# Nanobody mutations against a bacterial peptidyl-prolyl cis-trans isomerase

Target sequence: MAEITTESGLIYEDVTPGTGDEAKAGQRVSVHYTGWLTDGTKFDSSKDRNDPFAFPLGAGHVIKGWDEGVQGMKTGGVRKLTIPPHLGYGARGAGGVIPPNATLVFEVELLQVS

Starting nanobody, numbered sequentially along the chain: DVQLVESGGGLVQAGGSLRLSCAASGFTVGLYYMYWGRQAPGKGREWVSGIMAGSDTTAYASSVKGRFTISRDNAKNTLYLQMNNLKPEDTALYYCARWGIVSVEDIYWGQGTQVTVSS

In silico complex, binder last:
């Protein structure tokens, strides 16, 4: 699938199109994900812990790039998100894990919408 | 239920050492990004040191690098902070935390353990 750049600056690409229910704001979603810095450093993965991550989509419970980028995924799909700093952790970074002004790369697999 | 209980704090002279422990229940510490933070009186919380999920990759604030060592024992489900060459500036309430890095709400904190470094 081709990369799409949204008006906010989010870049996404459906690596695997999903065939099931579509994730919409206001729904609860369950995902597997892996996150990297642009230099290839992996900083987290729910797959490594075999522990899917669930959250209310569009509710500000995750970074902005996720609240935007997970919407429209269908279950069974895998989407690559490239998240500029203003949709992530900005100039401050986070917890020694995310440096200041970091662009984040995620692969997100949508497991369930409820 | 997720719980984090810190211990090992106390009063110590400058140049001394302490080892903090964070006993976790309700989850496996090795599967999450875990960190130590601290809060000095009248100041905001400061990140001190973290350890990555699923690996032994660690990171430190510049103010403690070379003096503090974070570690974990997955068999005991416990996070540690070895603090050496302590300075009065290290005086703070120390707490451990589990953080789901993408989640703004997935931060669990312990009550903390006090470290006081006298000159």
């Amino acid at each position: 699938m081709a990369e799409i750049t949204t008006e906010s600056g989010l870049i996404y690409e459906d690596v695997t199109p999903g065939t099931g229910d579509e994730a919409k704001a206001g729904q609860r979603v369950s995902v597997h994900y892996t996150g990297w810095l642009t230099d290839g450093t992996k900083f987290d993965s729910s797959k490594d812990r075999n522990d899917p991550f669930a959250f209310p989509l569009g509710a500000g419970h995750v970074i902005k790039g996720w609240d935007e980028g997970v919407q429209g995924m269908k279950t069974g799909g895998v989407r690559k998100l490239t998240i500029p700093p203003h949709l992530g952790y900005g100039a401050r970074g986070a917890g020694g894990v995310i440096p200041p002004n970091a662009t984040l790369v995620f692969e997100v697999e949508l497991l369930q919408v409820s | 239920d997720v719980q984090l209980v810190e211990s090992g704090g106390g009063l110590v002279q400058a140049g001394g050492s302490l080892r903090l422990s964070c006993a976790a229940s309700g989850f496996t510490v090795g599967l999450y990004y875990m960190y130590w933070g601290r809060q000095a009186p009248g100041k905001g919380r400061e990140w001190v040191s973290g350890i990555m999920a699923g690996s032994d990759t660690t990171a430190y604030a510049s103010s403690v690098k070379g003096r503090f060592t974070i570690s974990r024992d997955n068999a005991k489900n416990t996070l540690y902070l070895q603090m050496n060459n302590l300075k009065p500036e290290d005086t703070a309430l120390y707490y451990c935390a589990r953080w789901g890095i993408v989640s703004v709400e997935d931060i669990y904190w312990g009550q903390g353990t006090q470290v006081t470094v006298s000159s």

All structures and binding effects here are computational predictions, with no experimental measurements behind them.

## W99M and V104S

Together, W99M and V104S in CDR3 are expected to reduce affinity. In the starting nanobody, W99 rests against target Y89 and A94, while V104 lies on target H61 and shares a backbone hydrogen bond with it. Both replacements give up nonpolar surface, which may be the cost, but the mutant cannot be placed reliably on the target.

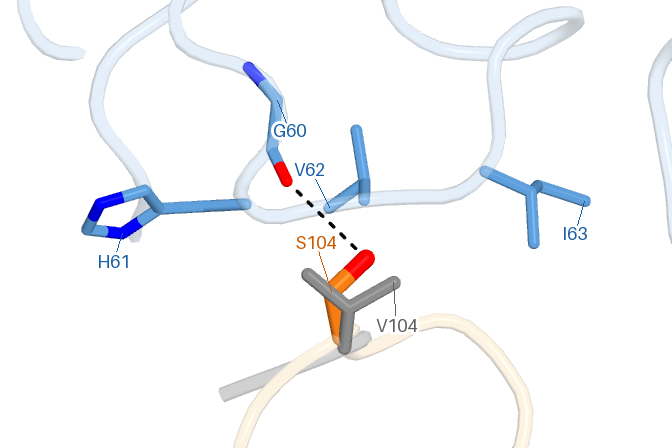
V104S near target H61 and V62, with the old side chain gray, the new one orange and target residues blue. In every panel, a dashed line is a polar contact in that particular model; a bond that most other predictions lack is treated as absent in the text.

## L31Q and I101H

Pairing L31Q in CDR1 with I101H in CDR3 lowers predicted affinity. L31 normally leans on target R49, and I101 sits among target F43, D44, V97 and I98. A polar histidine may suit that mostly greasy patch poorly, though there is no dependable model of the mutant complex to check.

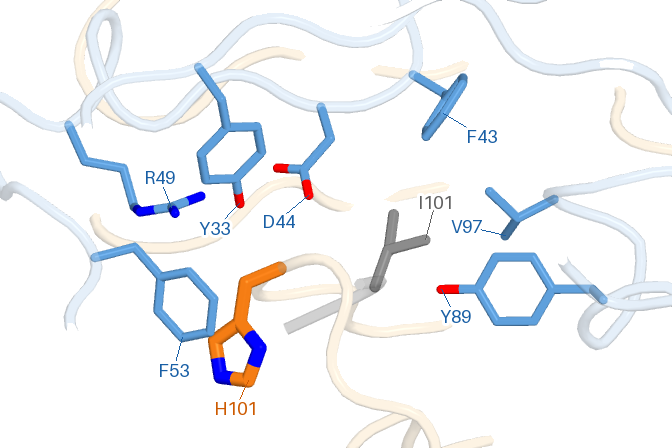
I101H among target F43, D44, Y89 and V97.

## L31E and Y33M

The CDR1 mutations L31E and Y33M are expected to weaken binding. Glutamate could in principle pair with target R49, but methionine cannot reproduce the tyrosine's hydrogen bond to the backbone of target G95. Where either new side chain settles remains uncertain.

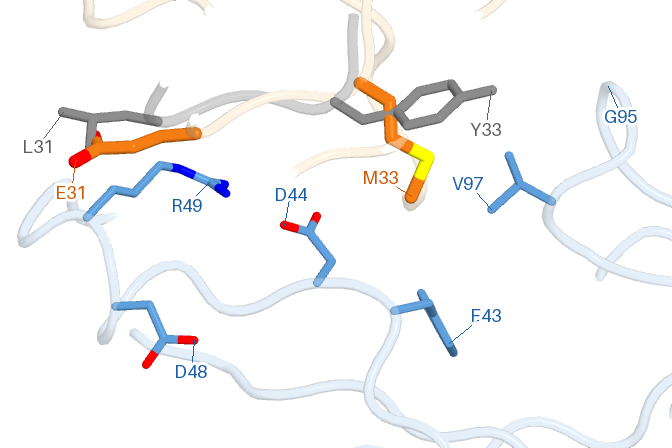
Y33M and L31E, with target R49, G95 and V97.

## Y33W

On its own, Y33W in CDR1 is also predicted to reduce affinity, so the starting sequence remains the working design. Tryptophan keeps an aromatic face to offer target V97 but lacks the hydroxyl that reaches target G95. That loss or the added bulk could be responsible; the modelled binding mode is too uncertain to say.

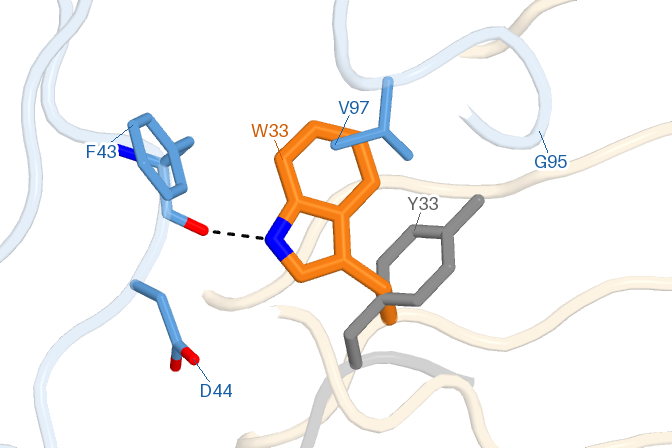
Y33W beside target F43, G95 and V97.

## G100I

G100I in CDR3 is expected to enhance affinity greatly, and this mutant becomes the working design. Glycine makes no lasting contact, whereas isoleucine reaches target R49 and F53. The branched side chain probably covers exposed nonpolar surface and may also stiffen the loop. Other contacts shift, and framework W47 loses its hydrogen bond to target G95, apparently an affordable price.

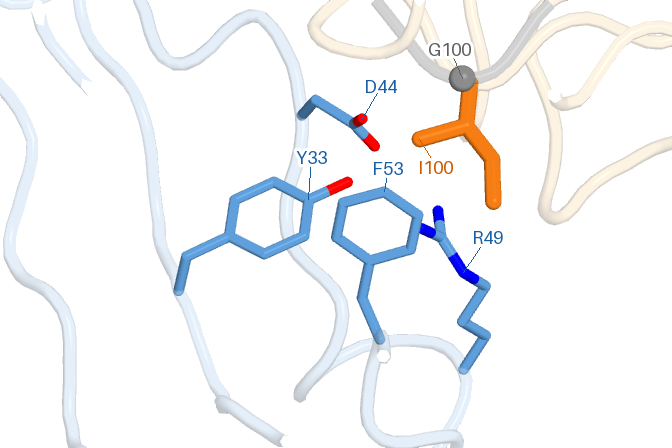
G100I with target R49 and F53.

## Y32S and D106W

Predicted affinity falls sharply with Y32S in CDR1 and D106W in CDR3. Y32 lies against target R49 and hydrogen-bonds to target D51; the short serine only grazes the arginine and loses the bond. At binder position 106, aspartate brushes target F53 and tryptophan finds no stable partner. The missing tyrosine is the likelier cause, although the two effects are not separated.

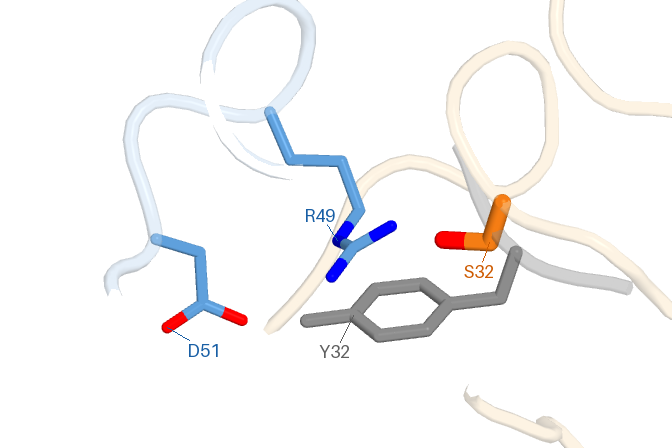
Y32S beside target R49 and D51.

## V102W and D106I

The CDR3 pair V102W and D106I is expected to reduce affinity substantially. V102 sits in a pocket against target W66 and F106, its backbone hydrogen-bonded to that of target I63. Tryptophan touches more of the lining and bonds to target Y33 and Y89, but loses the I63 bond, suggesting that its bulk displaces the loop. Binder position 106 still only skims target F53.

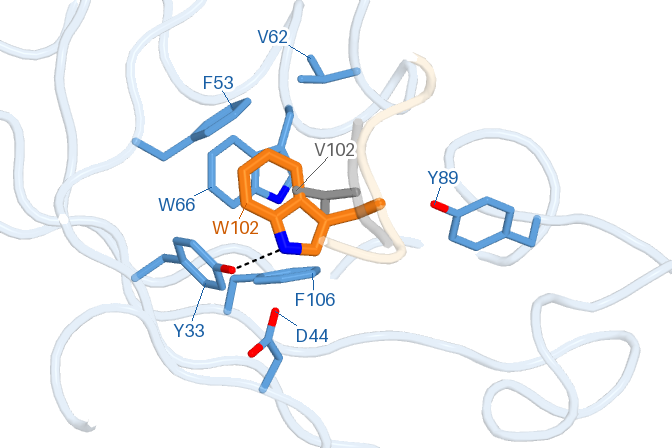
V102W among target Y33, F53, W66 and F106.

## I101P and V104L

With I101P and V104L in CDR3, expected affinity is essentially unchanged, and the pair is not kept. Proline preserves the backbone hydrogen bond to target Y89 but trades packing there for target F43 and D44. Leucine extends beyond target H61 to V62 and Y89, while binder E105 loses its hydrogen bond to H61. Gains and losses may simply cancel.

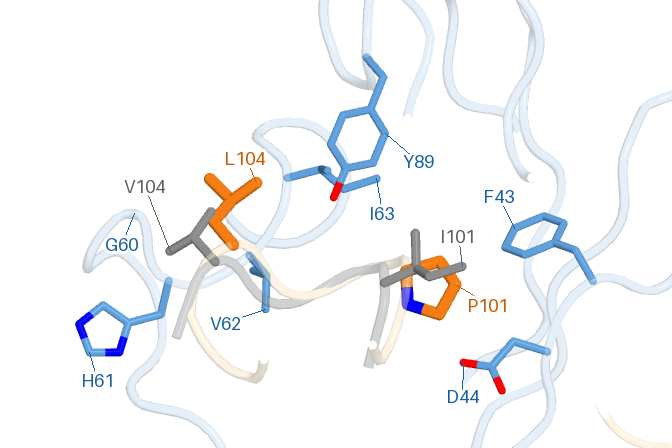
I101P and V104L, with target F43, H61, V62 and Y89.

## W99T and D106K

A large drop in affinity is predicted for W99T with D106K, both in CDR3. The tryptophan reaches target A94 and the aspartate grazes target F53, but neither replacement holds any contact. As with W99M, removing the broad indole ring may matter, though each mutant carries a second mutation.

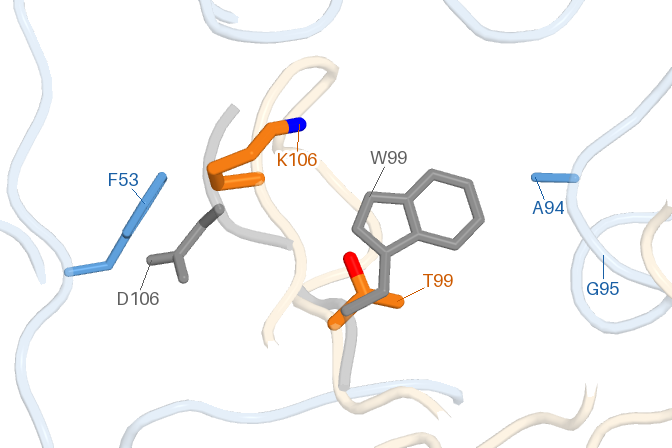
W99T and D106K, with target F53, A94 and G95.

## I101K

The single CDR3 mutation I101K is expected to reduce affinity severely. In the working design, isoleucine nestles against target Y89 and V97. No reliable arrangement emerges for lysine, but burying a charge there would plausibly be costly. This agrees with the histidine and proline mutants in pointing to a nonpolar site.

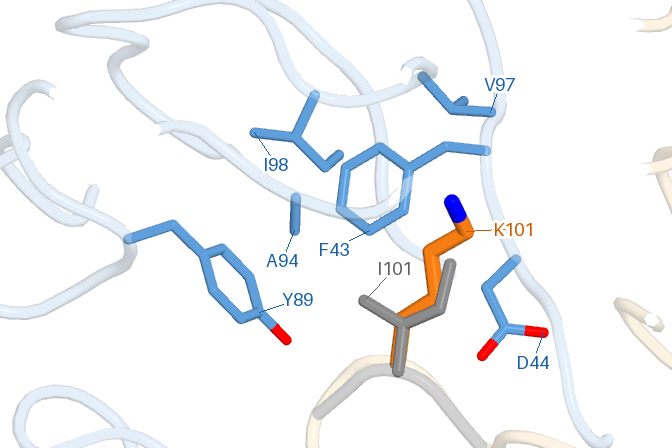
I101K near target F43, Y89, V97 and I98.

## Y33Q and M52V

Combining Y33Q in CDR1 with M52V in CDR2 greatly weakens predicted binding. Glutamine finds the backbone of target F43 but abandons the tyrosine's contacts with target G95 and V97. Valine still touches V97 but, unlike methionine, falls short of F43. Both appear to thin the packing here, and binder E105 also lets go of target H61.

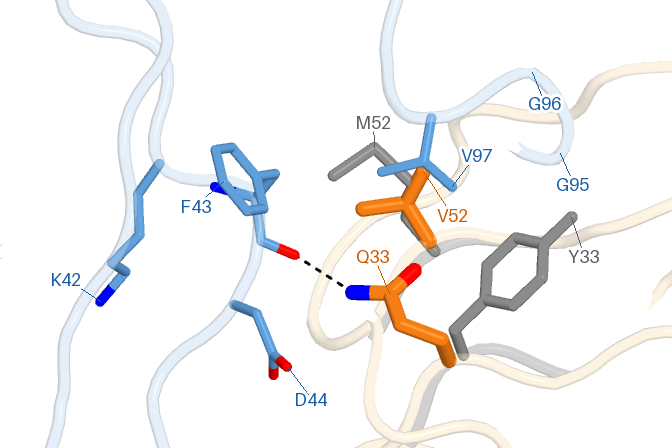
Y33Q and M52V, with target F43, G95 and V97.

## Y33D and S103T

Y33D in CDR1 plus S103T in CDR3 is expected to reduce affinity markedly. Aspartate loses the hold on target G95 and V97 and brings a negative charge near target D44, where repulsion is likely. Threonine looks milder, keeping serine's contact with target F53 and adding a backbone hydrogen bond to target Y89, but its own effect is unknown.

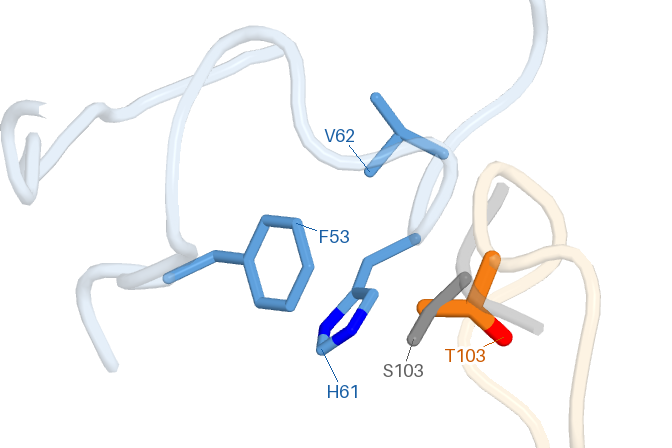
S103T beside target F53, H61 and V62.

## V104L and E105T

The CDR3 mutations V104L and E105T are expected to enhance affinity, and both enter the working design. Leucine retains the backbone bond to target H61 and again reaches target V62 and Y89. Threonine stays against H61 without glutamate's hydrogen bond, and binder D106 settles onto target F53. The added packing may explain the gain, but V104L brings no predicted benefit alongside I101P, so the credit belongs to the pair.

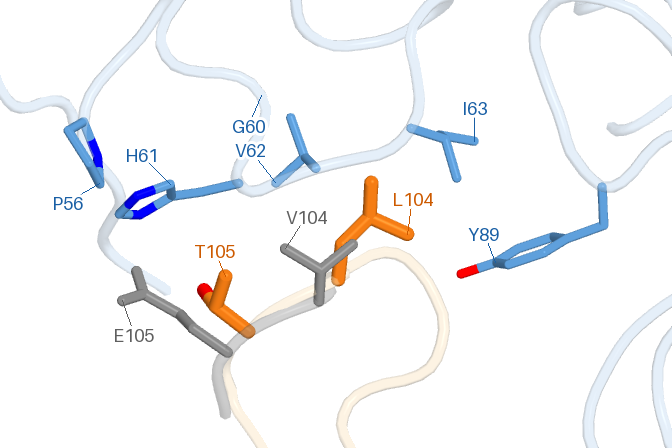
V104L and E105T, with target H61, V62 and Y89.

## T105V

T105V in CDR3 leaves predicted affinity about where it is, and threonine stays. The two side chains have nearly the same shape and both rest on target H61, so the hydroxyl seems to contribute little.

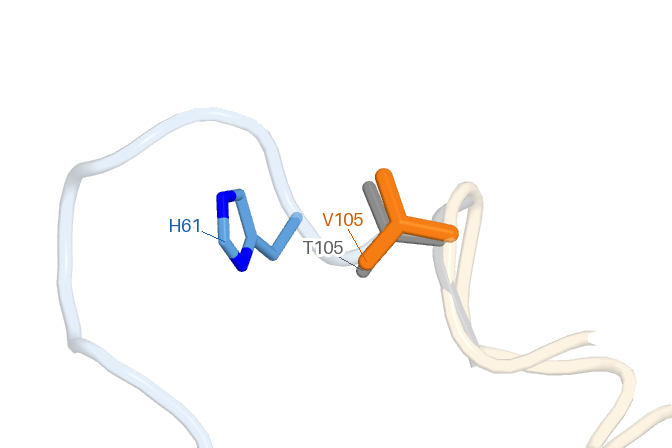
T105V next to target H61.

## M52L and G54K

Affinity is expected to rise with M52L and G54K in CDR2, and both are carried forward. Leucine preserves methionine's contacts with target F43 and V97. Where glycine has no steady partner, lysine lies along target D48 and forms a salt bridge, an appealing explanation although no mutant isolates it. Elsewhere, the backbone of binder L31 gains a hydrogen bond to target R49, and binder I101 slips off target V97.

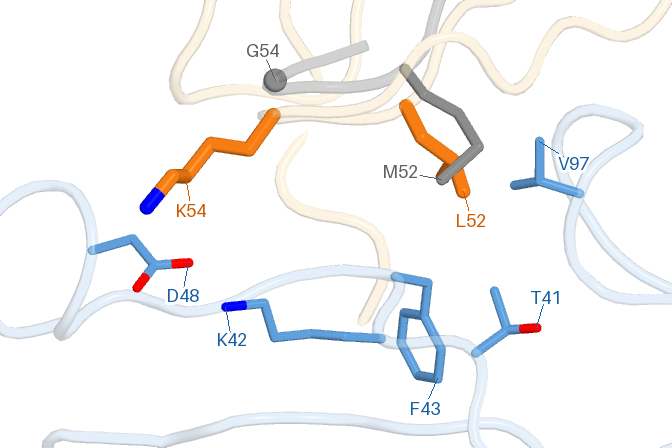
M52L and G54K, with target F43, D48 and V97.

## V102D and T105L

Introducing V102D and T105L into CDR3 is expected to reduce affinity steeply. Aspartate keeps the backbone bond to target I63 and gains a hydrogen bond to target Y33, but it puts a charge in the aromatic pocket, close to target D44. Desolvation and repulsion probably outweigh the new bond. L105 simply takes threonine's place against target H61.

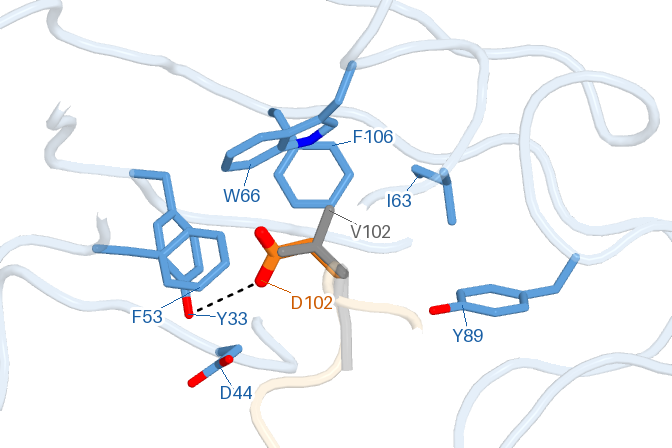
V102D among target Y33, D44, W66 and F106.

## I100E and S103N

The mutant carrying I100E and S103N in CDR3 has much lower predicted affinity and is set aside. Glutamate still touches target F53 and forms a salt bridge with target R49, but it also approaches target D51, whose like charge may offset the attraction. Asparagine stays on F53 yet loses serine's hydrogen bond to the backbone of target H61. Either mutation could account for the drop.

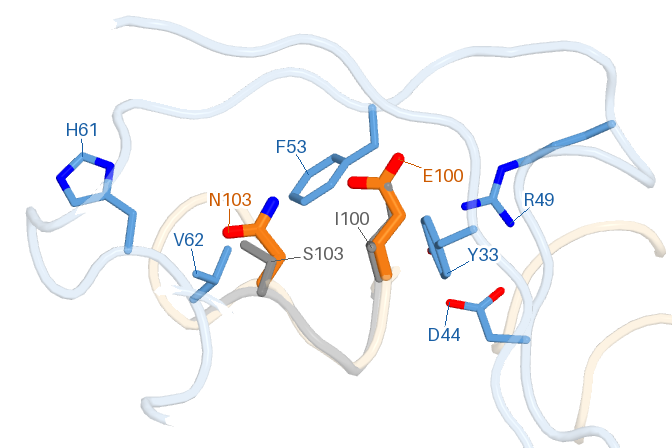
I100E and S103N, with target R49, F53 and H61.

## The final design and what the target wants

The best design overall carries M52L, G54K, G100I, V104L and E105T. Its interface is modelled with confidence, and it is expected to bind far more tightly than the starting nanobody.

Final sequence: DVQLVESGGGLVQAGGSLRLSCAASGFTVGLYYMYWGRQAPGKGREWVSGILAKSDTTAYASSVKGRFTISRDNAKNTLYLQMNNLKPEDTALYYCARWIIVSLTDIYWGQGTQVTVSS

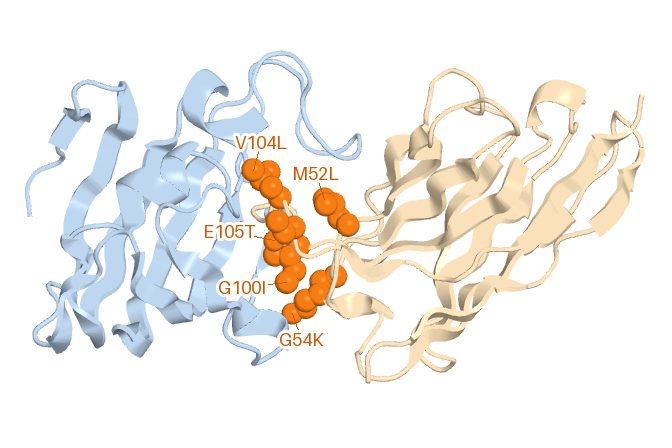
The final complex, with the target pale blue, the nanobody pale orange and side chains that differ from the start as orange spheres.

The predictions favor a largely nonpolar CDR3 held by backbone hydrogen bonds to target H61, I63 and Y89. Isoleucine at binder position 100, against target F53, has the clearest support. Beside it, the preferred residues are a nonpolar one at 101, a compact valine at 102 in the aromatic pocket, and serine at 103. Leucine at 104 works with either threonine or valine at 105.

Around that core, the models favor keeping the nanobody's aromatics: Y32 at target R49 and D51, Y33 at target G95 and V97, and W99 at target Y89 and A94. In CDR2 they favor L52 on target F43 and V97, together with K54 facing target D48.

The predictions argue against shrinking those aromatics, putting charge at binder positions 101 or 102, crowding the pocket with tryptophan, or bringing acids near target D44 and D51. Much of this rests on paired mutations, so individual contributions remain inferences.